The target was flagellar assembly factor FliW 2 from Desulfotalea psychrophila.

Target sequence: MNTIKTRFGVIDYDPANLLLFPNGLVGLPHLRNFIVMPNKKEGPLFWIQSVDDPDMAFVLTDPNNFFPDYQIQPGKDEHTTLGISGSDEYFILSVVTVPADQKITLNLAAPIIFTPTNNRAVQVILGGDGYSTKTPLPTVKRHERRSVVNE

Starting minibinder sequence: FNLKIVLSFGEGVAAMQNTDSEIAAIDNSGLSEEEKEKRKDAVRKKYMEILFGDEEVRKHPIKAMIIALEAQREQ

Backbone model:
Amino acid sequence: MNTIKTRFGVIDYDPANLLLFPNGLVGLPHLRNFIVMPNKKEGPLFWIQSVDDPDMAFVLTDPNNFFPDYQIQPGKDEHTTLGISGSDEYFILSVVTVPADQKITLNLAAPIIFTPTNNRAVQVILGGDGYSTKTPLPTVKRHERRSVVNE
Amino acid sequence: FNLKIVLSFGEGVAAMQNTDSEIAAIDNSGLSEEEKEKRKDAVRKKYMEILFGDEEVRKHPIKAMIIALEAQREQ
């Protein structure tokens, strides 16, 4: 077991049980090894904490929870990076941004493809397809009272 | 939309926003840097437990993610 000090305190992890991005994240090629931290049993949010940079963490969700028509197929490059064949299972994940005073957004322009076959993932830029890096969630009201908007 | 998923998503987001607000309030206080860090560590521990306190999830986190993803595909 290894330890890492993060914004959430000291986390113990098994280095044999990490999520691997062989090419890192887009623009962050050195962030390759992540601790997965689901927020609760069967919950929709998955925190990924870099072990390569303790200050770097991201929140992921399945975009189909909110955008059921959003469908991404891995190409040959993604199959090679993930080490999978066309019969292997994969999941699509989007980075969630939670700004203090703005609506929650999903990055639909650069999805993450995750395979449970070997616990690998790849982030793919979707060129020219009209998807946004800051796609607001559909309007679903949970609060009766309007809050003061914070940055 | 699955309503349980949407409500669970909102609770998780609120917890993250509350963490950020409490940290910012401590940073903007007149406390010493040592006392700020002590209080921020207490906030981190509190929300670590709220967000990630399920023992089964913590023991097998990738498996827990796969199970959750499979459950969410069932519509």

All structures and binding outcomes described here were computed, not measured.

The first mutant combined V6→Y, V13→Y and E70→W, with the starting binder as the template. V6 had grazed target F66 and V140, V13 had rested on target V98 and I104, and E70 had touched target F91 beside the likewise negative E89. Predicted affinity was lower, and the template was kept. Y6 packed on target F66, Y13 added a hydrogen bond to the target Q102 backbone, and W70 lay against target E89 and F91. Binder F1 and I5 lost packing, which may have outweighed these additions.

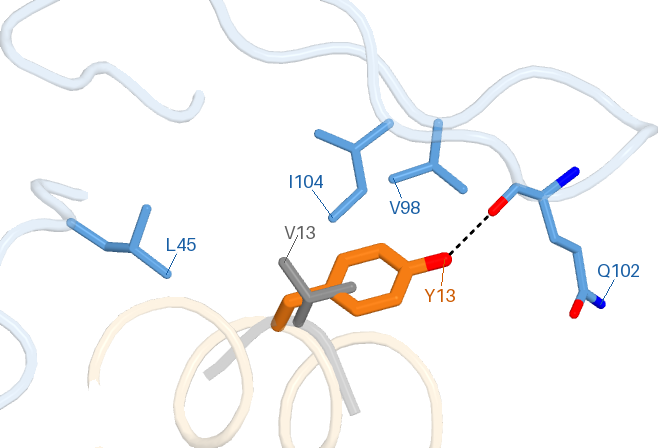
V13→Y is shown with target L45, V98, Q102 and I104, the old side chain in gray, the new in orange and the target's residues in blue. Here and below, any dashes link polar atoms that lie close in one sampled model; only those that persist from model to model count as bonds in the text.

V6→Y was next made alone, enlarging the helix 1 valine that skimmed target F66 and V140. The predicted effect was neutral, and the replacement was not adopted. The tyrosine packed on both target residues, but binder F1 left target F66 and P138, suggesting that contacts had merely been traded.

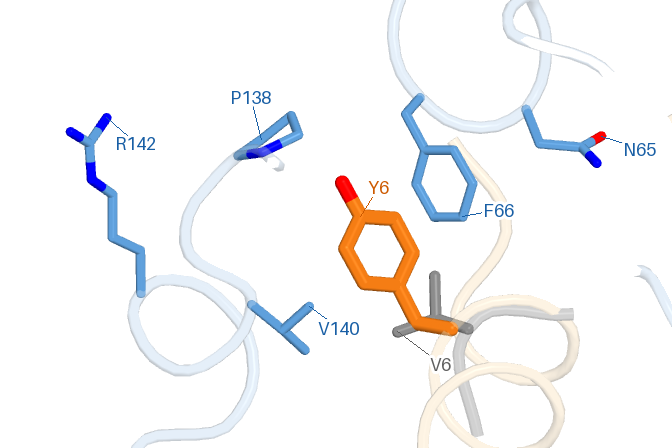
V6→Y is shown with target N65, F66, P138, V140 and R142.

V6→W put a still larger ring in place of the same loosely engaged valine. Predicted affinity hardly moved, so the template stood. The tryptophan covered target F66, L137, P138 and V140, while binder F1 again lost target F66 and P138. Binder positions 1 and 6 may have competed for one hydrophobic patch.

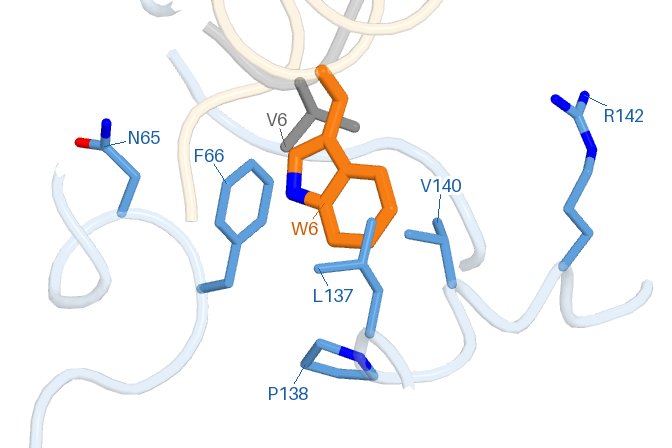
V6→W is shown with target N65, F66, L137, P138, V140 and R142.

Another mutant carried F1→M, S8→K and R44→L. F1 had contacted target N65, F66, P138 and V140, and S8 target P44. R44 had lain along target R7 and F8, hydrogen bonding to that arginine's backbone. The mutant was about level with the template by the score and was set aside. M1 retained target F66 and P138, K8 retained target P44, and L44 kept the packing without the hydrogen bond. New backbone hydrogen bonds from the binder to target E144 possibly offset the losses.

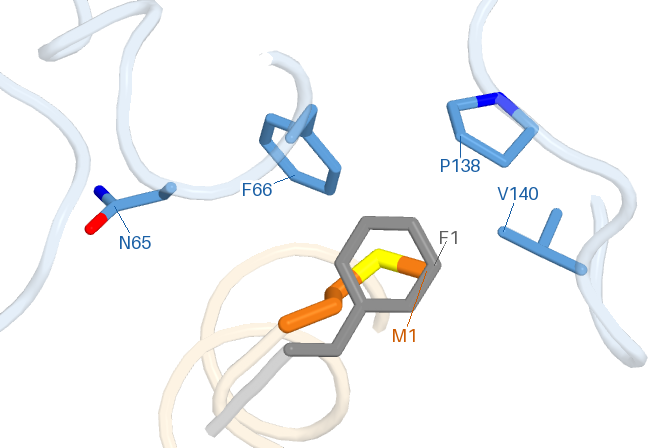
F1→M is shown with target N65, F66, P138 and V140.

S8→L, L51→M and R73→M were then combined. S8 had touched target P44, L51 had brushed target P38, N39 and K40, and R73 had packed on target F91 while hydrogen bonding to the target Y90 backbone. The predicted loss was large, and the mutant was discarded. It could not be placed reliably on the target, leaving no contacts to explain the result.

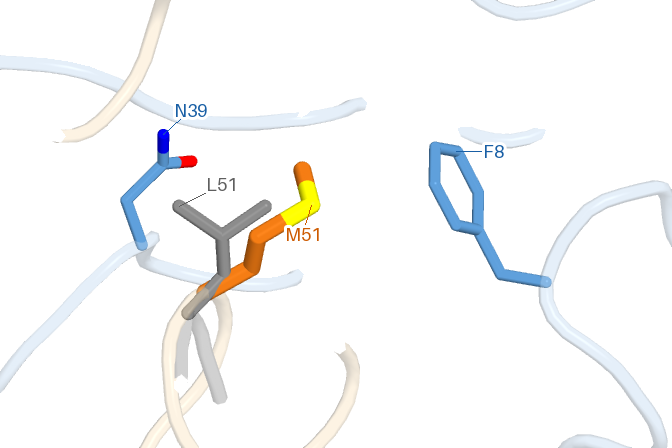
L51→M is shown with target F8 and N39.

I62→Q altered a helix 4 residue nestled among target N17, L18, V36 and N119. The modelled interaction got far weaker, so isoleucine stayed. Glutamine kept only target N17, hydrogen bonding to its backbone. A polar amide was probably a poor substitute for a branched hydrocarbon against target L18 and V36.

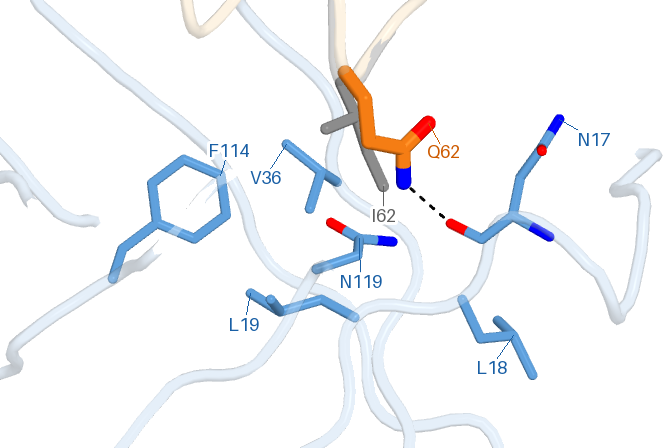
I62→Q is shown with target N17, L18, L19, V36, F114 and N119.

The next mutant joined V6→Y, at the edge of the target F66 patch, with D20→L and R44→L. D20 had formed a salt bridge with target R7, whose backbone accepted a hydrogen bond from binder R44. The predicted effect was negative, and the template remained. Y6 packed on target F66, V140 and V148, L20 only grazed target V98, and L44 held just target F8. Since the other two replacements had each appeared in neutral mutants, losing the salt bridge, or the whole grip on target R7, was a plausible cause.

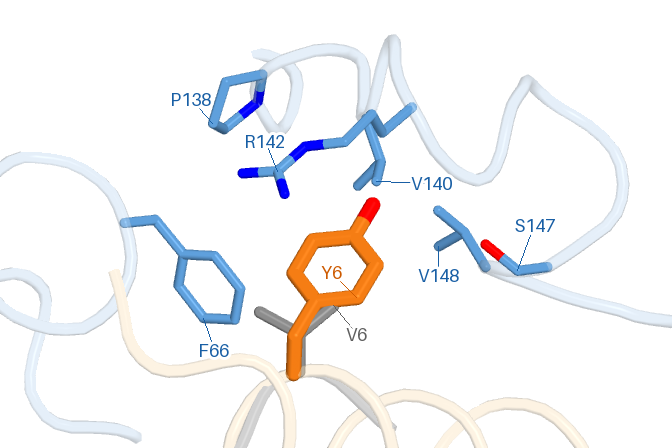
V6→Y is shown with target F66, P138, V140, R142, S147 and V148.

E11→W, V13→I and P61→Y followed. E11 had paired with target K40, V13 had sat against target V98 and I104, and P61 had scarcely reached target V36 and P38. Predicted affinity was much lower, and none of the three was retained. No dependable bound arrangement emerged, so the cause remained unresolved.

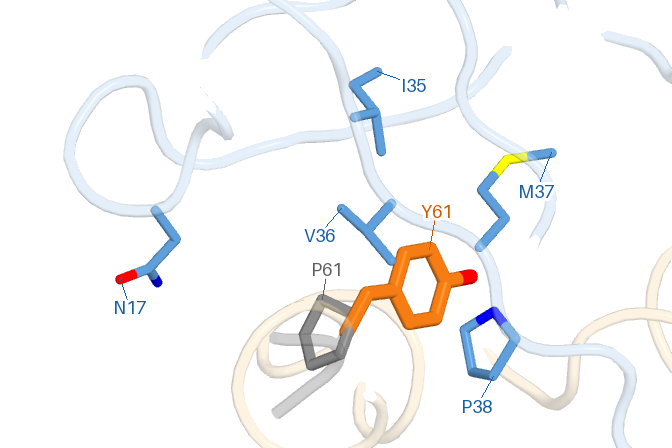
P61→Y is shown with target N17, I35, V36, M37 and P38.

V6→Y was also combined with V13→I and I66→M. V6 had lightly touched target F66 and V140, V13 had met target V98 and I104, and I66 had rested on target F114 and P116. A slight predicted loss left the template in place. Y6 gained packing and a hydrogen bond to the target P138 backbone, I13 added target L45, and M66 exchanged target F114 for F91. Reduced packing by binder F1 and the loss of binder E11's salt bridge may have cancelled any benefit.

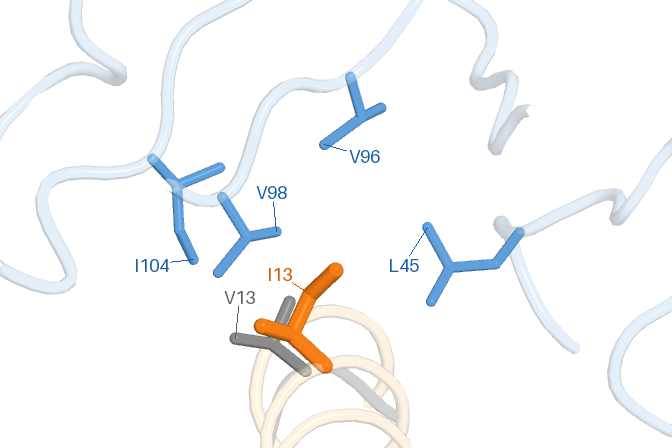
V13→I is shown with target L45, V96, V98 and I104.

E70→R reversed the charge of a helix 4 residue that had lain on target F91, close to target E89. Predicted affinity was higher, and this mutant became the template. Arginine preserved the packing and formed a salt bridge with target E89. Turning repulsion into attraction was the likely reason for the gain.

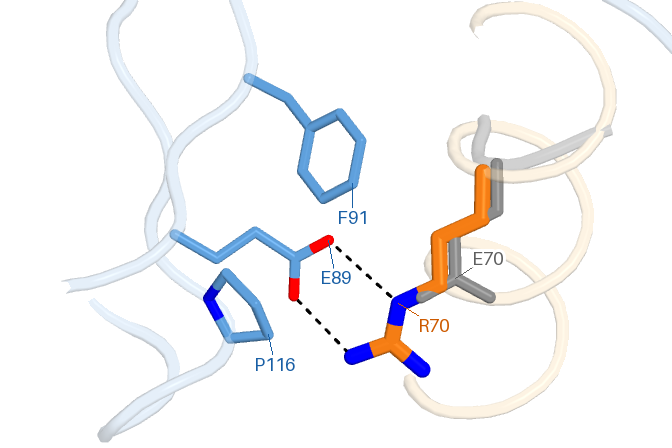
E70→R is shown with target E89, F91 and P116.

On this template, L7→E changed a helix 1 leucine that had no lasting contact with the target. The mutant was inferior by the score and was not carried forward. Glutamate found no steady partner either, so direct contacts did not explain the result. The effect may have been indirect, as binder E11, V13 and M16 lost target K40, V98 and W47, respectively.

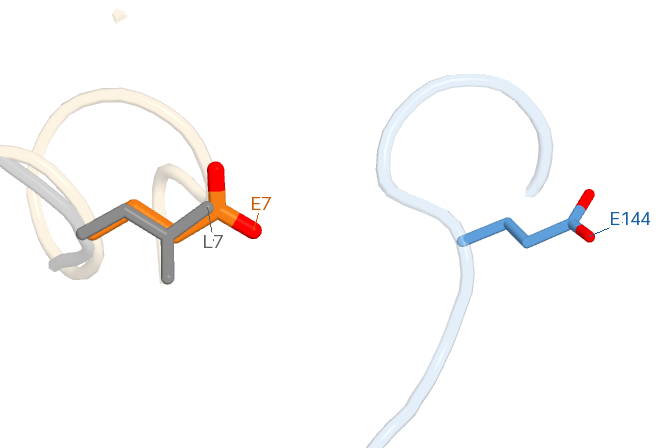
L7→E is shown with target E144.

T19→F enlarged a helix 1 residue that touched target F8 in the template. The modelled interaction got stronger, and the replacement joined E70→R in the template. Phenylalanine contacted both target R7 and F8, with no changes elsewhere. Its broad ring probably suited the neighbouring aromatic ring and long arginine side chain better than the small, polar threonine had.

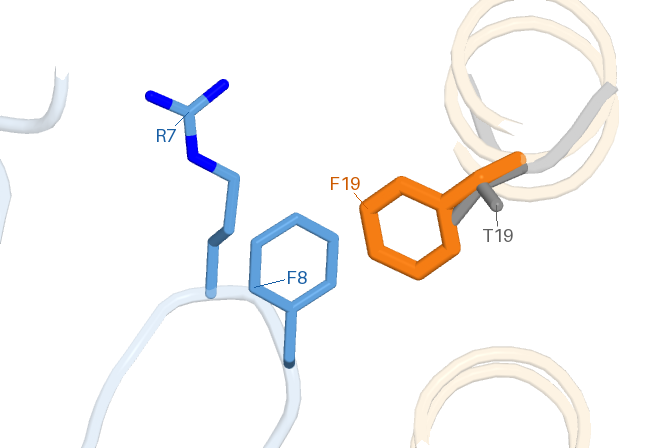
T19→F is shown with target R7 and F8.

M16→Y, M48→L and F52→Y were made together. M16 had contacted target W47 and V59, M48 target F8, I11 and M37, and F52 target F8, M37, N39 and W47. The result was a predicted loss, and the template was unchanged. Y16 gave up target W47 for R7 and F8, L48 lost target M37, and Y52 added target P38. Reshaping three side chains around target F8 at once may have disturbed their fit, though none could be singled out.

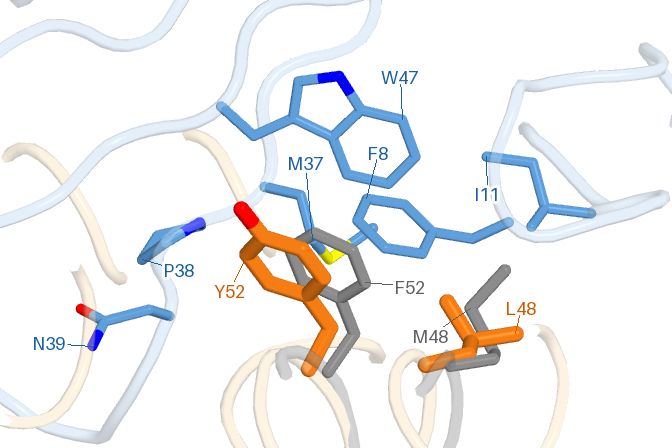
F52→Y and M48→L are shown with target F8, I11, M37, P38, N39 and W47.

M16→Y was also tested with L7→E and S8→K. M16 had rested on target W47 and V59, L7 had lacked a stable partner, and S8 had touched target P44. There was a slight predicted gain, and all three entered the template. Y16 kept target W47 and V59, added target F8 and N39, and hydrogen bonded to the latter. E7 stayed unengaged, K8 remained on target P44, and binder E11 lost its salt bridge. The tyrosine's contacts offered a plausible explanation, but no mutant isolated its contribution.

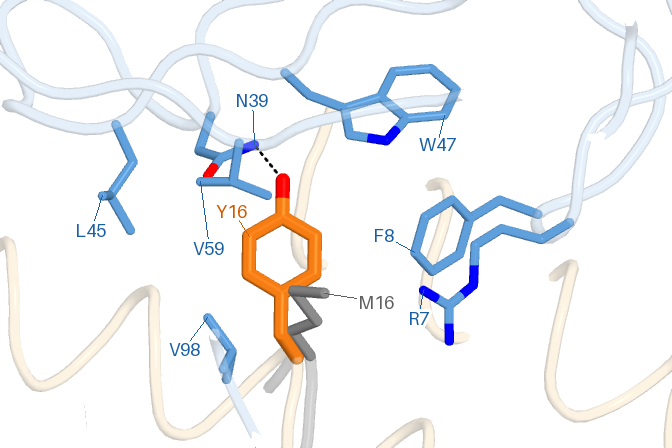
M16→Y is shown with target R7, F8, N39, L45, W47, V59 and V98.

The best design in the series carried L7→E, S8→K, M16→Y, T19→F and E70→R. It was far superior to the starting binder by the score, and its interface was modelled with confidence.

Final sequence: FNLKIVEKFGEGVAAYQNFDSEIAAIDNSGLSEEEKEKRKDAVRKKYMEILFGDEEVRKHPIKAMIIALRAQREQ

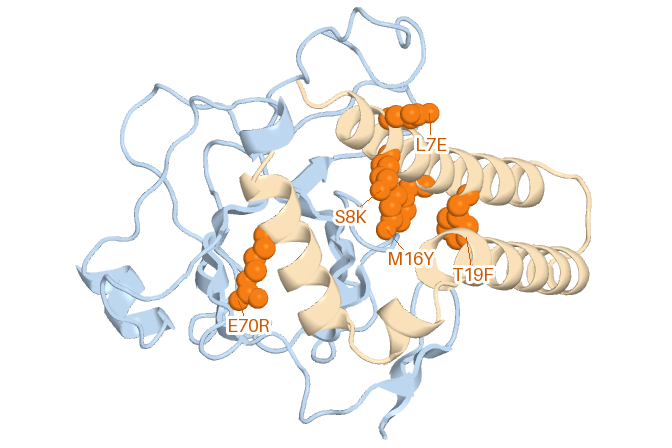
The final complex is shown with the target in pale blue, the binder in pale orange and the side chains that differ from the start as orange spheres.

Overall, the predictions favored broad hydrophobic packing supported by complementary charges. In binder helix 1, F9 filled a site including target L45, F66, V96 and I104, and V13 covered target V98 and I104. An aromatic ring was favored at position 19, beside target R7 and F8, and possibly tyrosine at 16, near target N39 and W47. Binder M48 and F52 in helix 2 also gathered around target F8. In helix 4, the nonpolar I62, M65, I66 and L69 covered a surface including target V36, F46, F91 and F114. Among the binder's charged residues, the predictions favored arginine at 70, facing target E89 alongside binder R73, and less certainly the retention of D20 and R44 against target R7.

The predictions disfavored polar glutamine at binder position 62 and a negative charge beside target E89. L7→E was unfavorable alone despite its presence in the best design, and larger rings at position 6 added contacts without raising predicted affinity.